The binder, an antibody Fv, covers one face of a circadian clock KaiB family protein from Longimicrobium sp.: a short loop, the helix that follows it and the neighbouring strand.

Target sequence: MHPHAPASPPDARPEVHLRLFVAGNAPNSLAALRSLRTLQEELEAGPVRVCVEVVDVAVDPAPALRDGVVVTPTLLRAEAPGVRVLGNLSDAAAVRNALKL

Starting design: VH: DVQLQESGPSLVKPSQTLSLTCSVTGDSVAKGNWSWIRKFPGNRLEYMGYVRNDGSAEYNPSLKSRISITRDTSKNQYYLDLNSVTTEDTATYYCANQLFDYWGQGTLVTVSA VL: DIVLTQSPATLSVTPGNSVSLSCRASQSISFLLHWYQQKSHESPRLLIKFAKIRMSGIPSRFSGSGSGTDFTLSINSVETEDFGMYFCQQLDTDPTTFGGGTKLEIK

Here is the predicted structure of the unmutated complex.
Amino acid sequence: MHPHAPASPPDARPEVHLRLFVAGNAPNSLAALRSLRTLQEELEAGPVRVCVEVVDVAVDPAPALRDGVVVTPTLLRAEAPGVRVLGNLSDAAAVRNALKL
Amino acid sequence: DVQLQESGPSLVKPSQTLSLTCSVTGDSVAKGNWSWIRKFPGNRLEYMGYVRNDGSAEYNPSLKSRISITRDTSKNQYYLDLNSVTTEDTATYYCANQLFDYWGQGTLVTVSA
Amino acid sequence: DIVLTQSPATLSVTPGNSVSLSCRASQSISFLLHWYQQKSHESPRLLIKFAKIRMSGIPSRFSGSGSGTDFTLSINSVETEDFGMYFCQQLDTDPTTFGGGTKLEIK
Repeated sequence: MHPHAPASPPDARPEVHLRLFVAGNAPNSLAALRSLRTLQEELEAGPVRVCVEVVDVAVDPAPALRDGVVVTPTLLRAEAPGVRVLGNLSDAAAVRNALKL
Repeated sequence: DVQLQESGPSLVKPSQTLSLTCSVTGDSVAKGNWSWIRKFPGNRLEYMGYVRNDGSAEYNPSLKSRISITRDTSKNQYYLDLNSVTTEDTATYYCANQLFDYWGQGTLVTVSA
Repeated sequence: DIVLTQSPATLSVTPGNSVSLSCRASQSISFLLHWYQQKSHESPRLLIKFAKIRMSGIPSRFSGSGSGTDFTLSINSVETEDFGMYFCQQLDTDPTTFGGGTKLEIK
């Protein structure tokens, strides 16, 4: 940001916190991780800021227990974990609909 | 625990096909995606490709015309075939799963006349 | 292909001192970067996945940071078993690619 342009309206956008649960040996994990990166870029062009956390359940299973995640990959809204989508996340429109974005 | 073990010839002549086997224990080849990687003299690592849980494969474009990765789920094994090798294919070959959590011990293959 | 440039190529350190190893990507790879250690006659050992997640069994003196194009592996208080090669790998774009490595050696 140029120092003579102090106002930036995009900083006022509401934040959405997404959490992606993966397992290293699950066949859809890499596809979901790449889909999440693409989704974040697409959503950042819109009305929200997107914060992403990745959880590898083989390394740390506690967040999955806390959020009731039993299948990987799962992408959910961290503030409303019932709002979620499973699988490789390749259909961006379906993912946005499931996450109410 | 998951273990991967490479096997095959240690010496291959130029123009021949290099064929390696990865034997997997502690996990099912049918249920995962499985990779081949090689390390050249001088410590350069190259990803070669993988076979998916549905039997389809993806290859590094640099190898696409020469490489085949296949599997036999009844033996819990997957395979590397690299055609038309040259001395530049001399490397240590590793099998690993797609996210690289598990690696085999590696097998050195020398391509020499 | 995405190029990963690791620096320095060789890093000499006295055990007990801390070091940082750099990996720079030719384009953004977001968080999709792994770090490996490889000692002589061993396979690569995955230390850090997705830039920051330390694998089970990896000592807490290892940590990863960065996103986008600039990534760092930090080793606080290097121990003698830490000497060897370190590689980064991007998983953002096929083909996945590796850096050229940093050799960590005793000073």

The heavy chain meets the loop and helix tip, from Gly24 to Leu30. The light chain lies over Leu33, Arg34 and Arg37 in the helix and Val54 and Asp56 in the strand. Numbering is sequential along each chain, not an antibody scheme, and residues without a chain label are the target's. All structures and binding changes here are computed, not measured in the lab.

## Round 1

With light-chain L32I and T93N, the binder is predicted to rank far below the incumbent, the starting design. Light-chain Leu32 packs against Leu33 and Arg34 in that design, while light-chain Thr93 only grazes Arg34. The variant has no reliable pose. Isoleucine branches closer to the backbone and may fit the helix poorly, but the replacements are not tested separately.

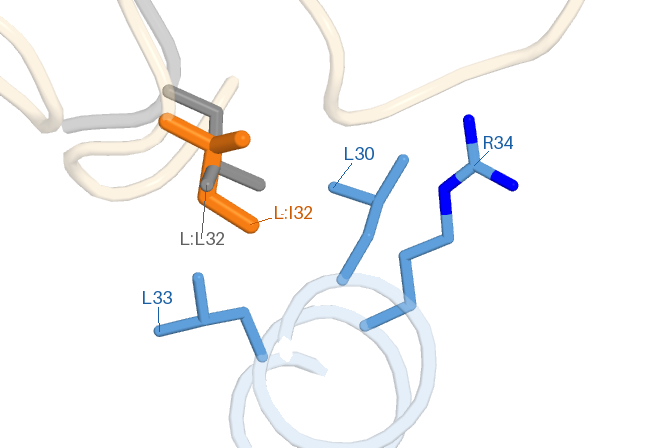
Light-chain L32I beside Leu30, Leu33 and Arg34, with the old side chain gray, the new one orange and target residues blue. Dashes in these pictures mark polar contacts in a single prediction; only those that persist from model to model count as bonds in the text.

## Round 2

Relative to the incumbent, a variant with heavy-chain N33M and Q98G and light-chain S28Y is predicted to bind worse. Light-chain Tyr28 reaches Arg37 and Glu41, where serine made no lasting contact. Both new heavy-chain residues hydrogen-bond to Asn25 through their backbones, but their predecessors' contacts with Pro27 and Leu30 vanish, as does the bond from heavy-chain Asp27 to Asn25. Those losses may outweigh the gains.

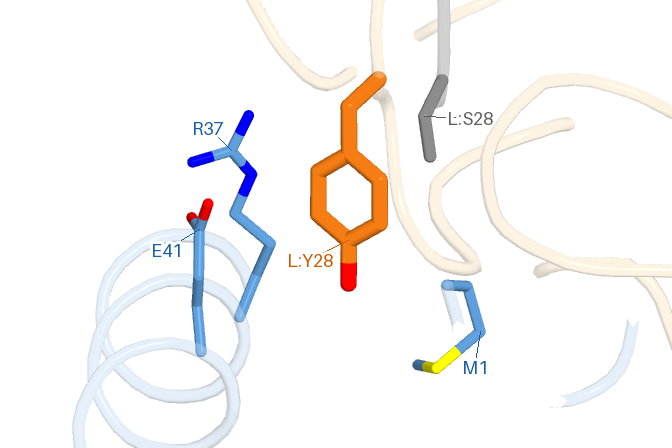
Light-chain S28Y with Arg37 and Glu41.

## Round 3

With heavy-chain A30S and light-chain S28Y and S30G, predicted affinity increases. Light-chain Tyr28 lies against Arg37 and Glu41 and hydrogen-bonds to Gln40. Tyrosine suits such long polar side chains, offering a ring for their stems and a hydroxyl for their tips.

Light-chain Gly30 gives up most of serine's contact with Arg37, perhaps letting the loop settle closer: light-chain Phe31 gains Val52, and light-chain Leu32 gains Arg37. Heavy-chain position 30 stays out of contact. All three replacements carry forward.

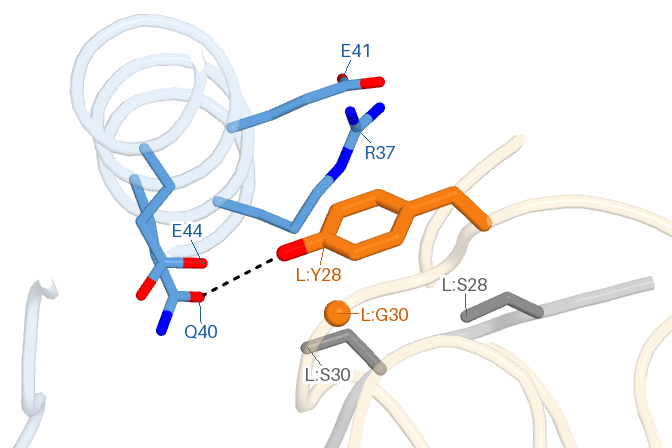
Light-chain S28Y and S30G with Arg37, Gln40, Glu41 and Glu44.

## Round 4

The variant with heavy-chain N33Y and N53D and light-chain Y28S is predicted to bind less tightly than the incumbent. Both heavy-chain asparagines rested on Pro27, and neither successor keeps a stable contact. Heavy-chain Gln98 also leaves Leu30. Light-chain Ser28 hydrogen-bonds to Arg37 and Glu41 but lacks the ring's packing, so the interface appears to thin at both ends.

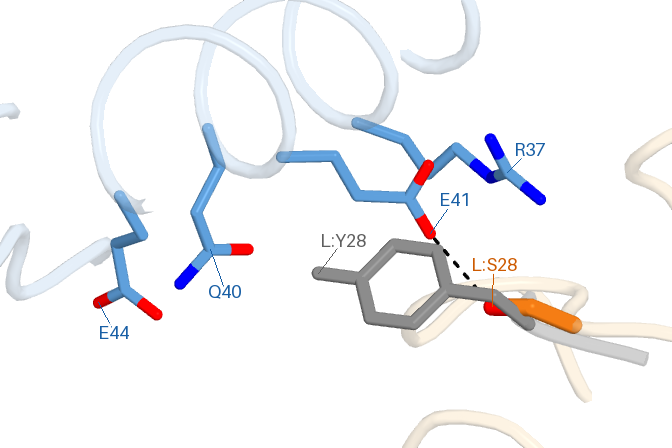
Light-chain Y28S with Arg37, Gln40, Glu41 and Glu44.

## Round 5

With heavy-chain N97D and light-chain L91F and D94Y, the modelled hold on the target loosens sharply. In the incumbent, heavy-chain Asn97 hydrogen-bonds to Asn25, while the light-chain Leu91 backbone and the light-chain Asp94 carboxylate engage Arg34. No dependable pose emerges for the variant. Tyrosine cannot supply the salt bridge and phenylalanine may crowd the site, though the cause remains uncertain.

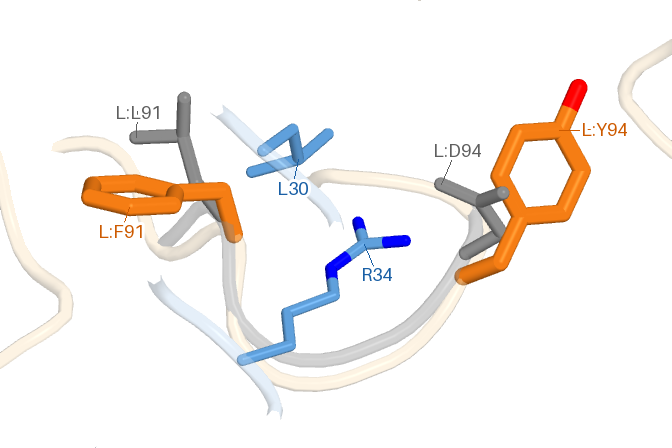
Light-chain L91F and D94Y near Leu30 and Arg34, with the variant laid onto the earlier design's pose.

## Round 6

With heavy-chain K31N and light-chain Y28T and F31D, the binder is expected to rank well below the incumbent. Light-chain Phe31 fills a largely hydrophobic patch between helix and strand, formed by Leu33, Leu36, Arg37, Val52 and Val54. Aspartate, short and costly to strip of water, engages none of it. Light-chain Thr28 offers only a backbone bond to Arg37, and heavy-chain position 31 remains marginal. Lost aromatic packing is the likely explanation.

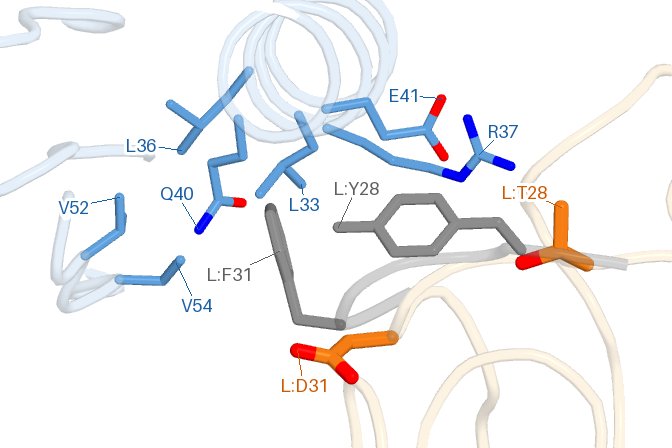
Light-chain F31D and Y28T with Leu33, Leu36, Arg37, Glu41, Val52 and Val54.

## Round 7

Relative to the incumbent, the variant with light-chain F31P, L32E and D92W is predicted to bind much worse. These replacements remove the ring from the hydrophobic patch, put a charge where leucine touched Leu33, and take away the aspartate paired with Arg37. Any of these could be damaging, and the variant's pose is too uncertain to tell which matters most.

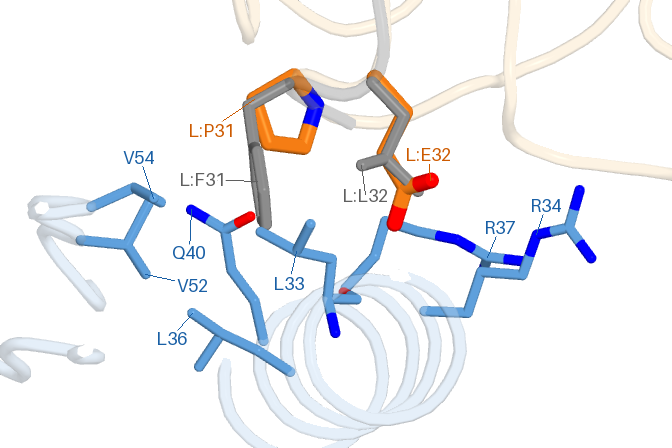
Light-chain F31P and L32E near Leu33, Arg34, Arg37 and Val54, with the variant laid onto the earlier design's pose.

## Round 8

With heavy-chain L99I and light-chain F31V and I53Y, predicted affinity decreases steeply. In the incumbent, heavy-chain Leu99 touches Gly24, Leu30 and Leu33, and light-chain Ile53 touches Val54. The variant cannot be placed with confidence. Valine is probably too short to span helix and strand as light-chain Phe31 does, though the other changes in shape may contribute.

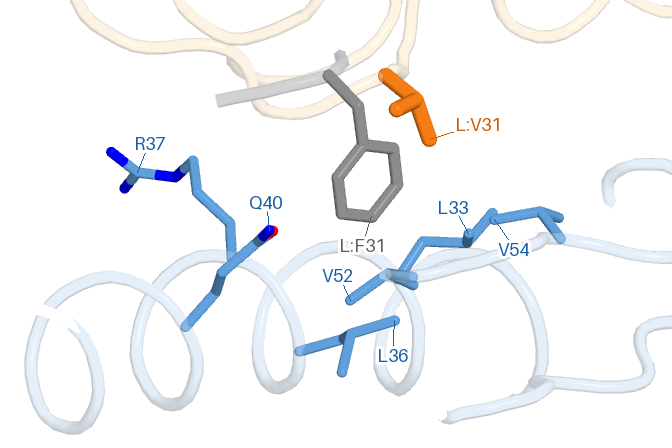
Light-chain F31V with Leu33, Leu36, Arg37, Val52 and Val54.

## Round 9

The complex with heavy-chain N33M and Q98G and light-chain I53G is predicted to be tighter than the incumbent's. Heavy-chain Met33 extends over Pro27 and Leu30, and its backbone joins those of heavy-chain Gly98 and Leu99 in bonding to Asn25. Removing the glutamine may make room for this arrangement. Light-chain Gly53 gives up Val54, and light-chain Lys49 loses its salt bridge to Asp56.

The same heavy-chain pair lost in round 2, where methionine did not pack on Pro27 or Leu30, so its value seems to depend on the surrounding sequence. All three replacements join the incumbent.

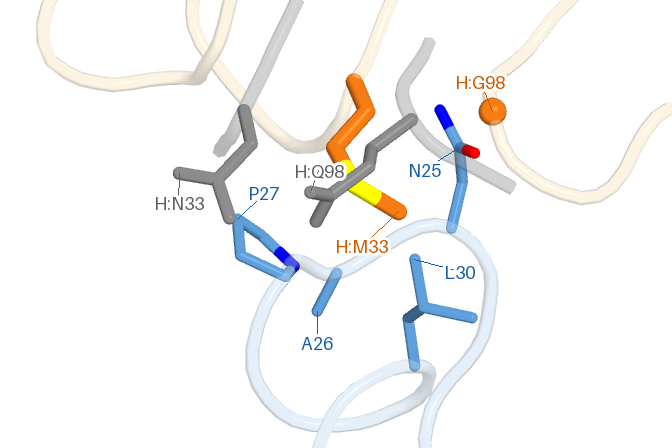
Heavy-chain N33M and Q98G with Asn25, Ala26, Pro27 and Leu30.

## Round 10

With heavy-chain K31S and light-chain M55A, the predicted hold on the target tightens. Neither position has a persistent target contact in the incumbent or the variant, so the contacts do not explain the gain. Both replacements are kept.

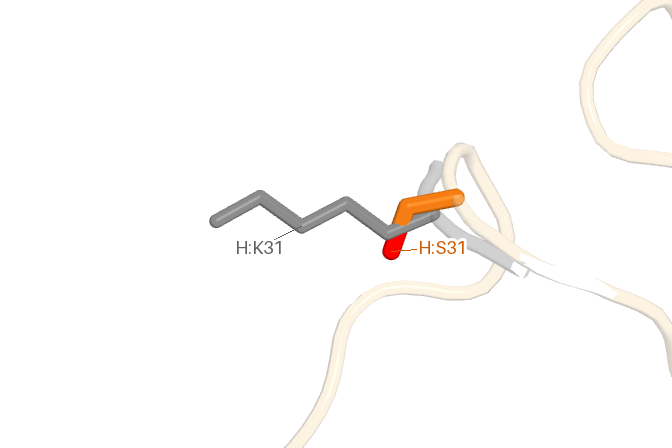
Heavy-chain K31S, with no target residue near enough to be drawn.

## Round 11

With heavy-chain M33Y and light-chain Y28S and G30S, the binder is predicted to rank far below the incumbent. Heavy-chain Tyr33 keeps Pro27 but misses Leu30, and backbone bonding to Asn25 weakens. The incumbent's light-chain Tyr28 hydrogen-bonds to both Gln40 and Glu44, whereas serine there only bonds to Arg37. Light-chain Ser30 picks up Arg37 and Gln40, and the Asp56 salt bridge returns, apparently without compensating.

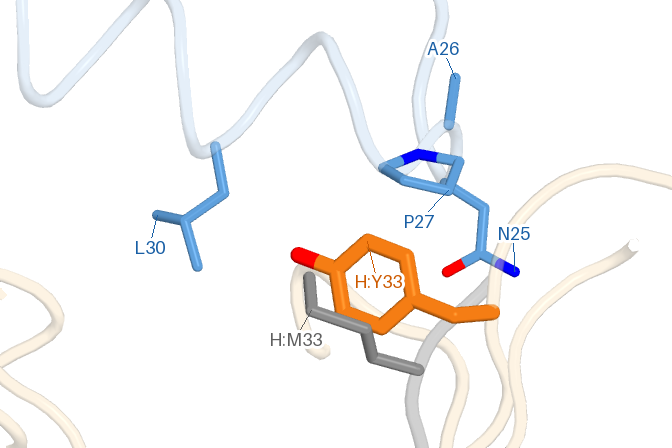
Heavy-chain M33Y with Asn25, Ala26, Pro27 and Leu30.

## Round 12

Relative to the incumbent, the variant with heavy-chain G32N and M33Y and light-chain Y28S is expected to bind far worse. Heavy-chain Asn32 adds a hydrogen bond to the Asn25 backbone, but heavy-chain positions 33, 98 and 99 all lose their backbone bonds to that residue. Packing on Leu30 and Leu33 diminishes, and light-chain Ser28 again falls short of Glu44. The new polar contact seems a poor trade for the established network.

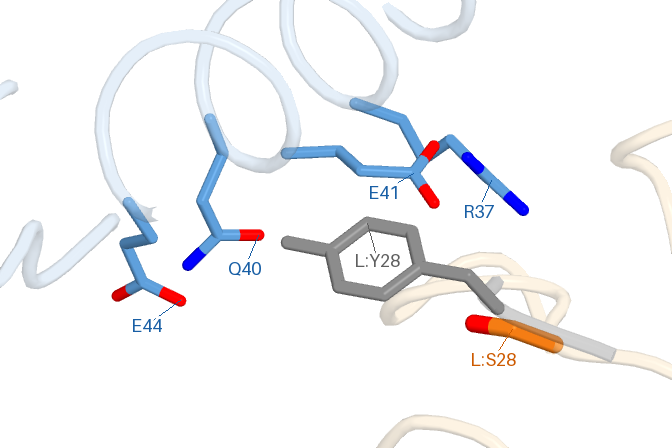
Light-chain Y28S with Arg37, Gln40, Glu41 and Glu44.

## Round 13

With heavy-chain M33N and G98D and light-chain Y28S, predicted affinity decreases. Heavy-chain Asn33 keeps only Pro27, and heavy-chain Asp98 merely brushes Asn25 and Leu30. The backbone network around Asn25 dissolves, consistent with that site favouring no side chain at heavy-chain position 98. The light chain loses its tyrosine contacts too, and light-chain Phe31 slips off Leu33 and Val54.

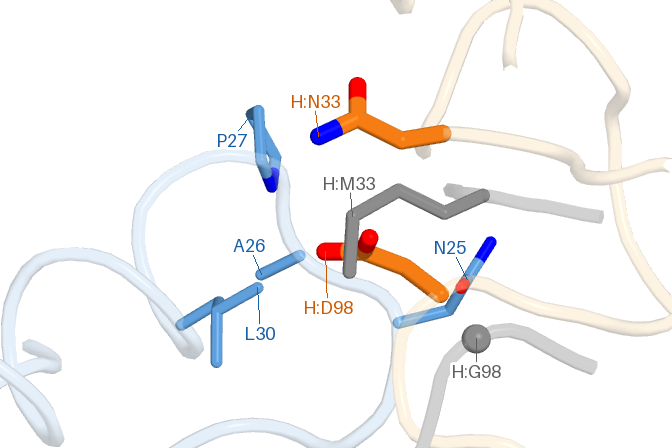
Heavy-chain M33N and G98D with Asn25, Ala26, Pro27 and Leu30.

## Round 14

The variant with heavy-chain M33L and light-chain Y28M is expected to bind less tightly than the incumbent. Heavy-chain Leu33 preserves the backbone bonds to Asn25 and the contact with Pro27, but does not reach Leu30. Light-chain Met28 skims Arg37 and Glu41 and has no hydroxyl for Gln40 or Glu44. Hydrophobicity alone appears insufficient, although the two effects cannot be separated.

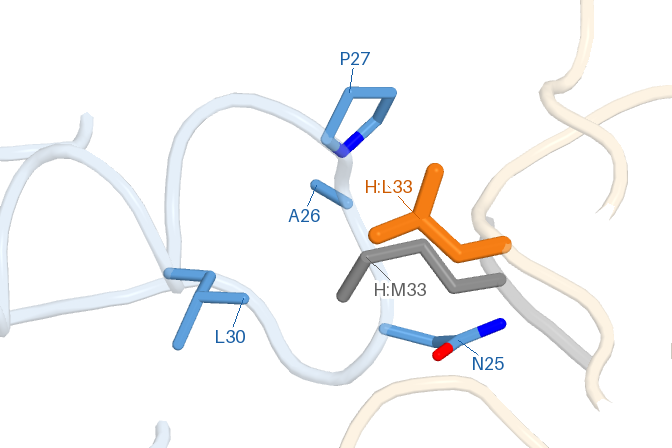
Heavy-chain M33L with Asn25, Ala26, Pro27 and Leu30.

## Round 15

With heavy-chain N53L and light-chain Y28S and F31Y, the modelled hold loosens greatly. Heavy-chain Leu53 rests on Pro27 as asparagine did. Light-chain Tyr31 hydrogen-bonds to the helix backbone at Leu33 and Arg37 but no longer packs on Leu33 or Val54, suggesting that the hydroxyl shifts the ring. Light-chain Ser28 also forfeits the tyrosine's packing, so the loss may be shared.

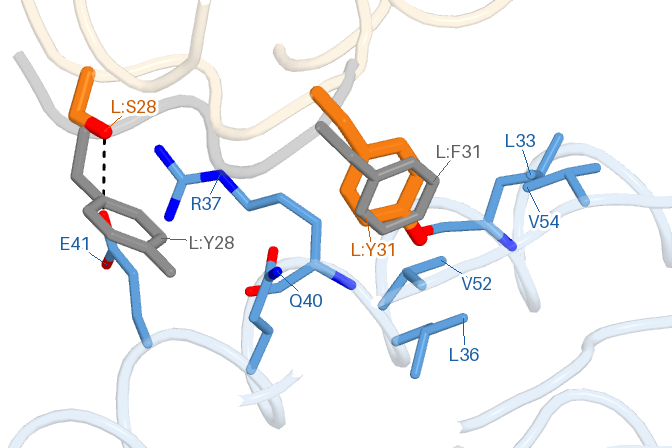
Light-chain F31Y and Y28S with Leu33, Leu36, Arg37, Gln40, Glu41, Val52 and Val54.

## Round 16

With heavy-chain M33D and light-chain Y28S and G30S, the binder is predicted to rank far below the incumbent. Heavy-chain Asp33 hardly reaches Asn25 and leaves Pro27 and Leu30, nonpolar partners ill suited to a carboxylate. The light-chain serines contact only Arg37. As in round 11, regaining the Asp56 salt bridge does not rescue the design.

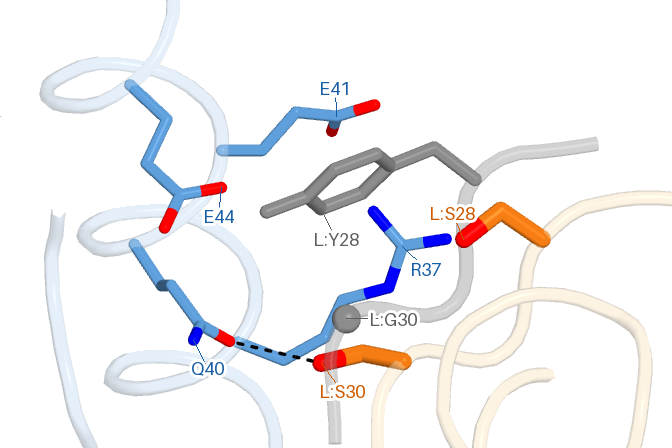
Light-chain Y28S and G30S with Arg37, Gln40, Glu41 and Glu44.

## The best design and what the target favours

The best design comes from round 10. It carries heavy-chain A30S, K31S, N33M and Q98G and light-chain S28Y, S30G, I53G and M55A. Its interface is confidently modelled, and it is predicted to bind far better than the start.

Final design: VH: DVQLQESGPSLVKPSQTLSLTCSVTGDSVSSGMWSWIRKFPGNRLEYMGYVRNDGSAEYNPSLKSRISITRDTSKNQYYLDLNSVTTEDTATYYCANGLFDYWGQGTLVTVSA VL: DIVLTQSPATLSVTPGNSVSLSCRASQYIGFLLHWYQQKSHESPRLLIKFAKGRASGIPSRFSGSGSGTDFTLSINSVETEDFGMYFCQQLDTDPTTFGGGTKLEIK

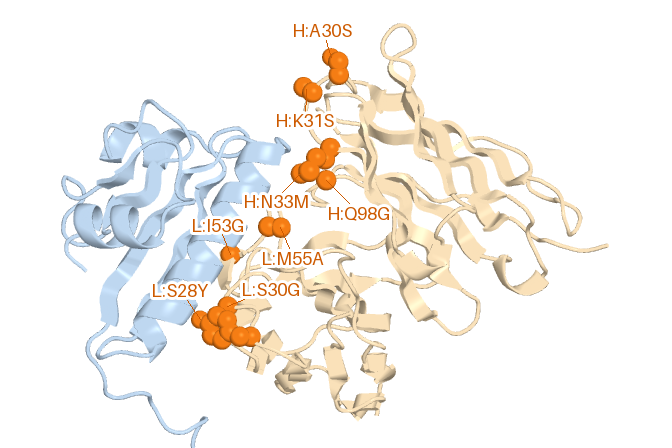
The whole final complex, with the target pale blue, the binder pale orange and side chains that differ from the start as orange spheres.

Every round combines replacements, so preferences at single positions are inferences. At the centre, the predictions favour phenylalanine at light-chain position 31, spanning helix and strand; variants with Asp, Pro, Val or Tyr there all fare far worse. Light-chain Leu32 and Phe50 and heavy-chain Leu99 complete the nonpolar cover over Leu33, while light-chain Asp92 and Asp94 answer the charges of Arg37 and Arg34.

Further along the helix, the predictions favour tyrosine at light-chain position 28, with glycine at light-chain position 30. Once that tyrosine is established, every variant lacking it loses. At the loop, given the accompanying light-chain changes, they favour heavy-chain Met33 across Pro27 and Leu30, with heavy-chain Gly98 and backbone bonding to Asn25.

The Asp56 salt bridge and light-chain Ile53 appear dispensable. Like charges remain between heavy-chain Asp101 and Asp56 and between light-chain Lys52 and Arg49, and changing them is untested. The predictions argue against placing acids on the nonpolar patches, removing the arginines' partners, or trading close packing for an extra hydrogen bond.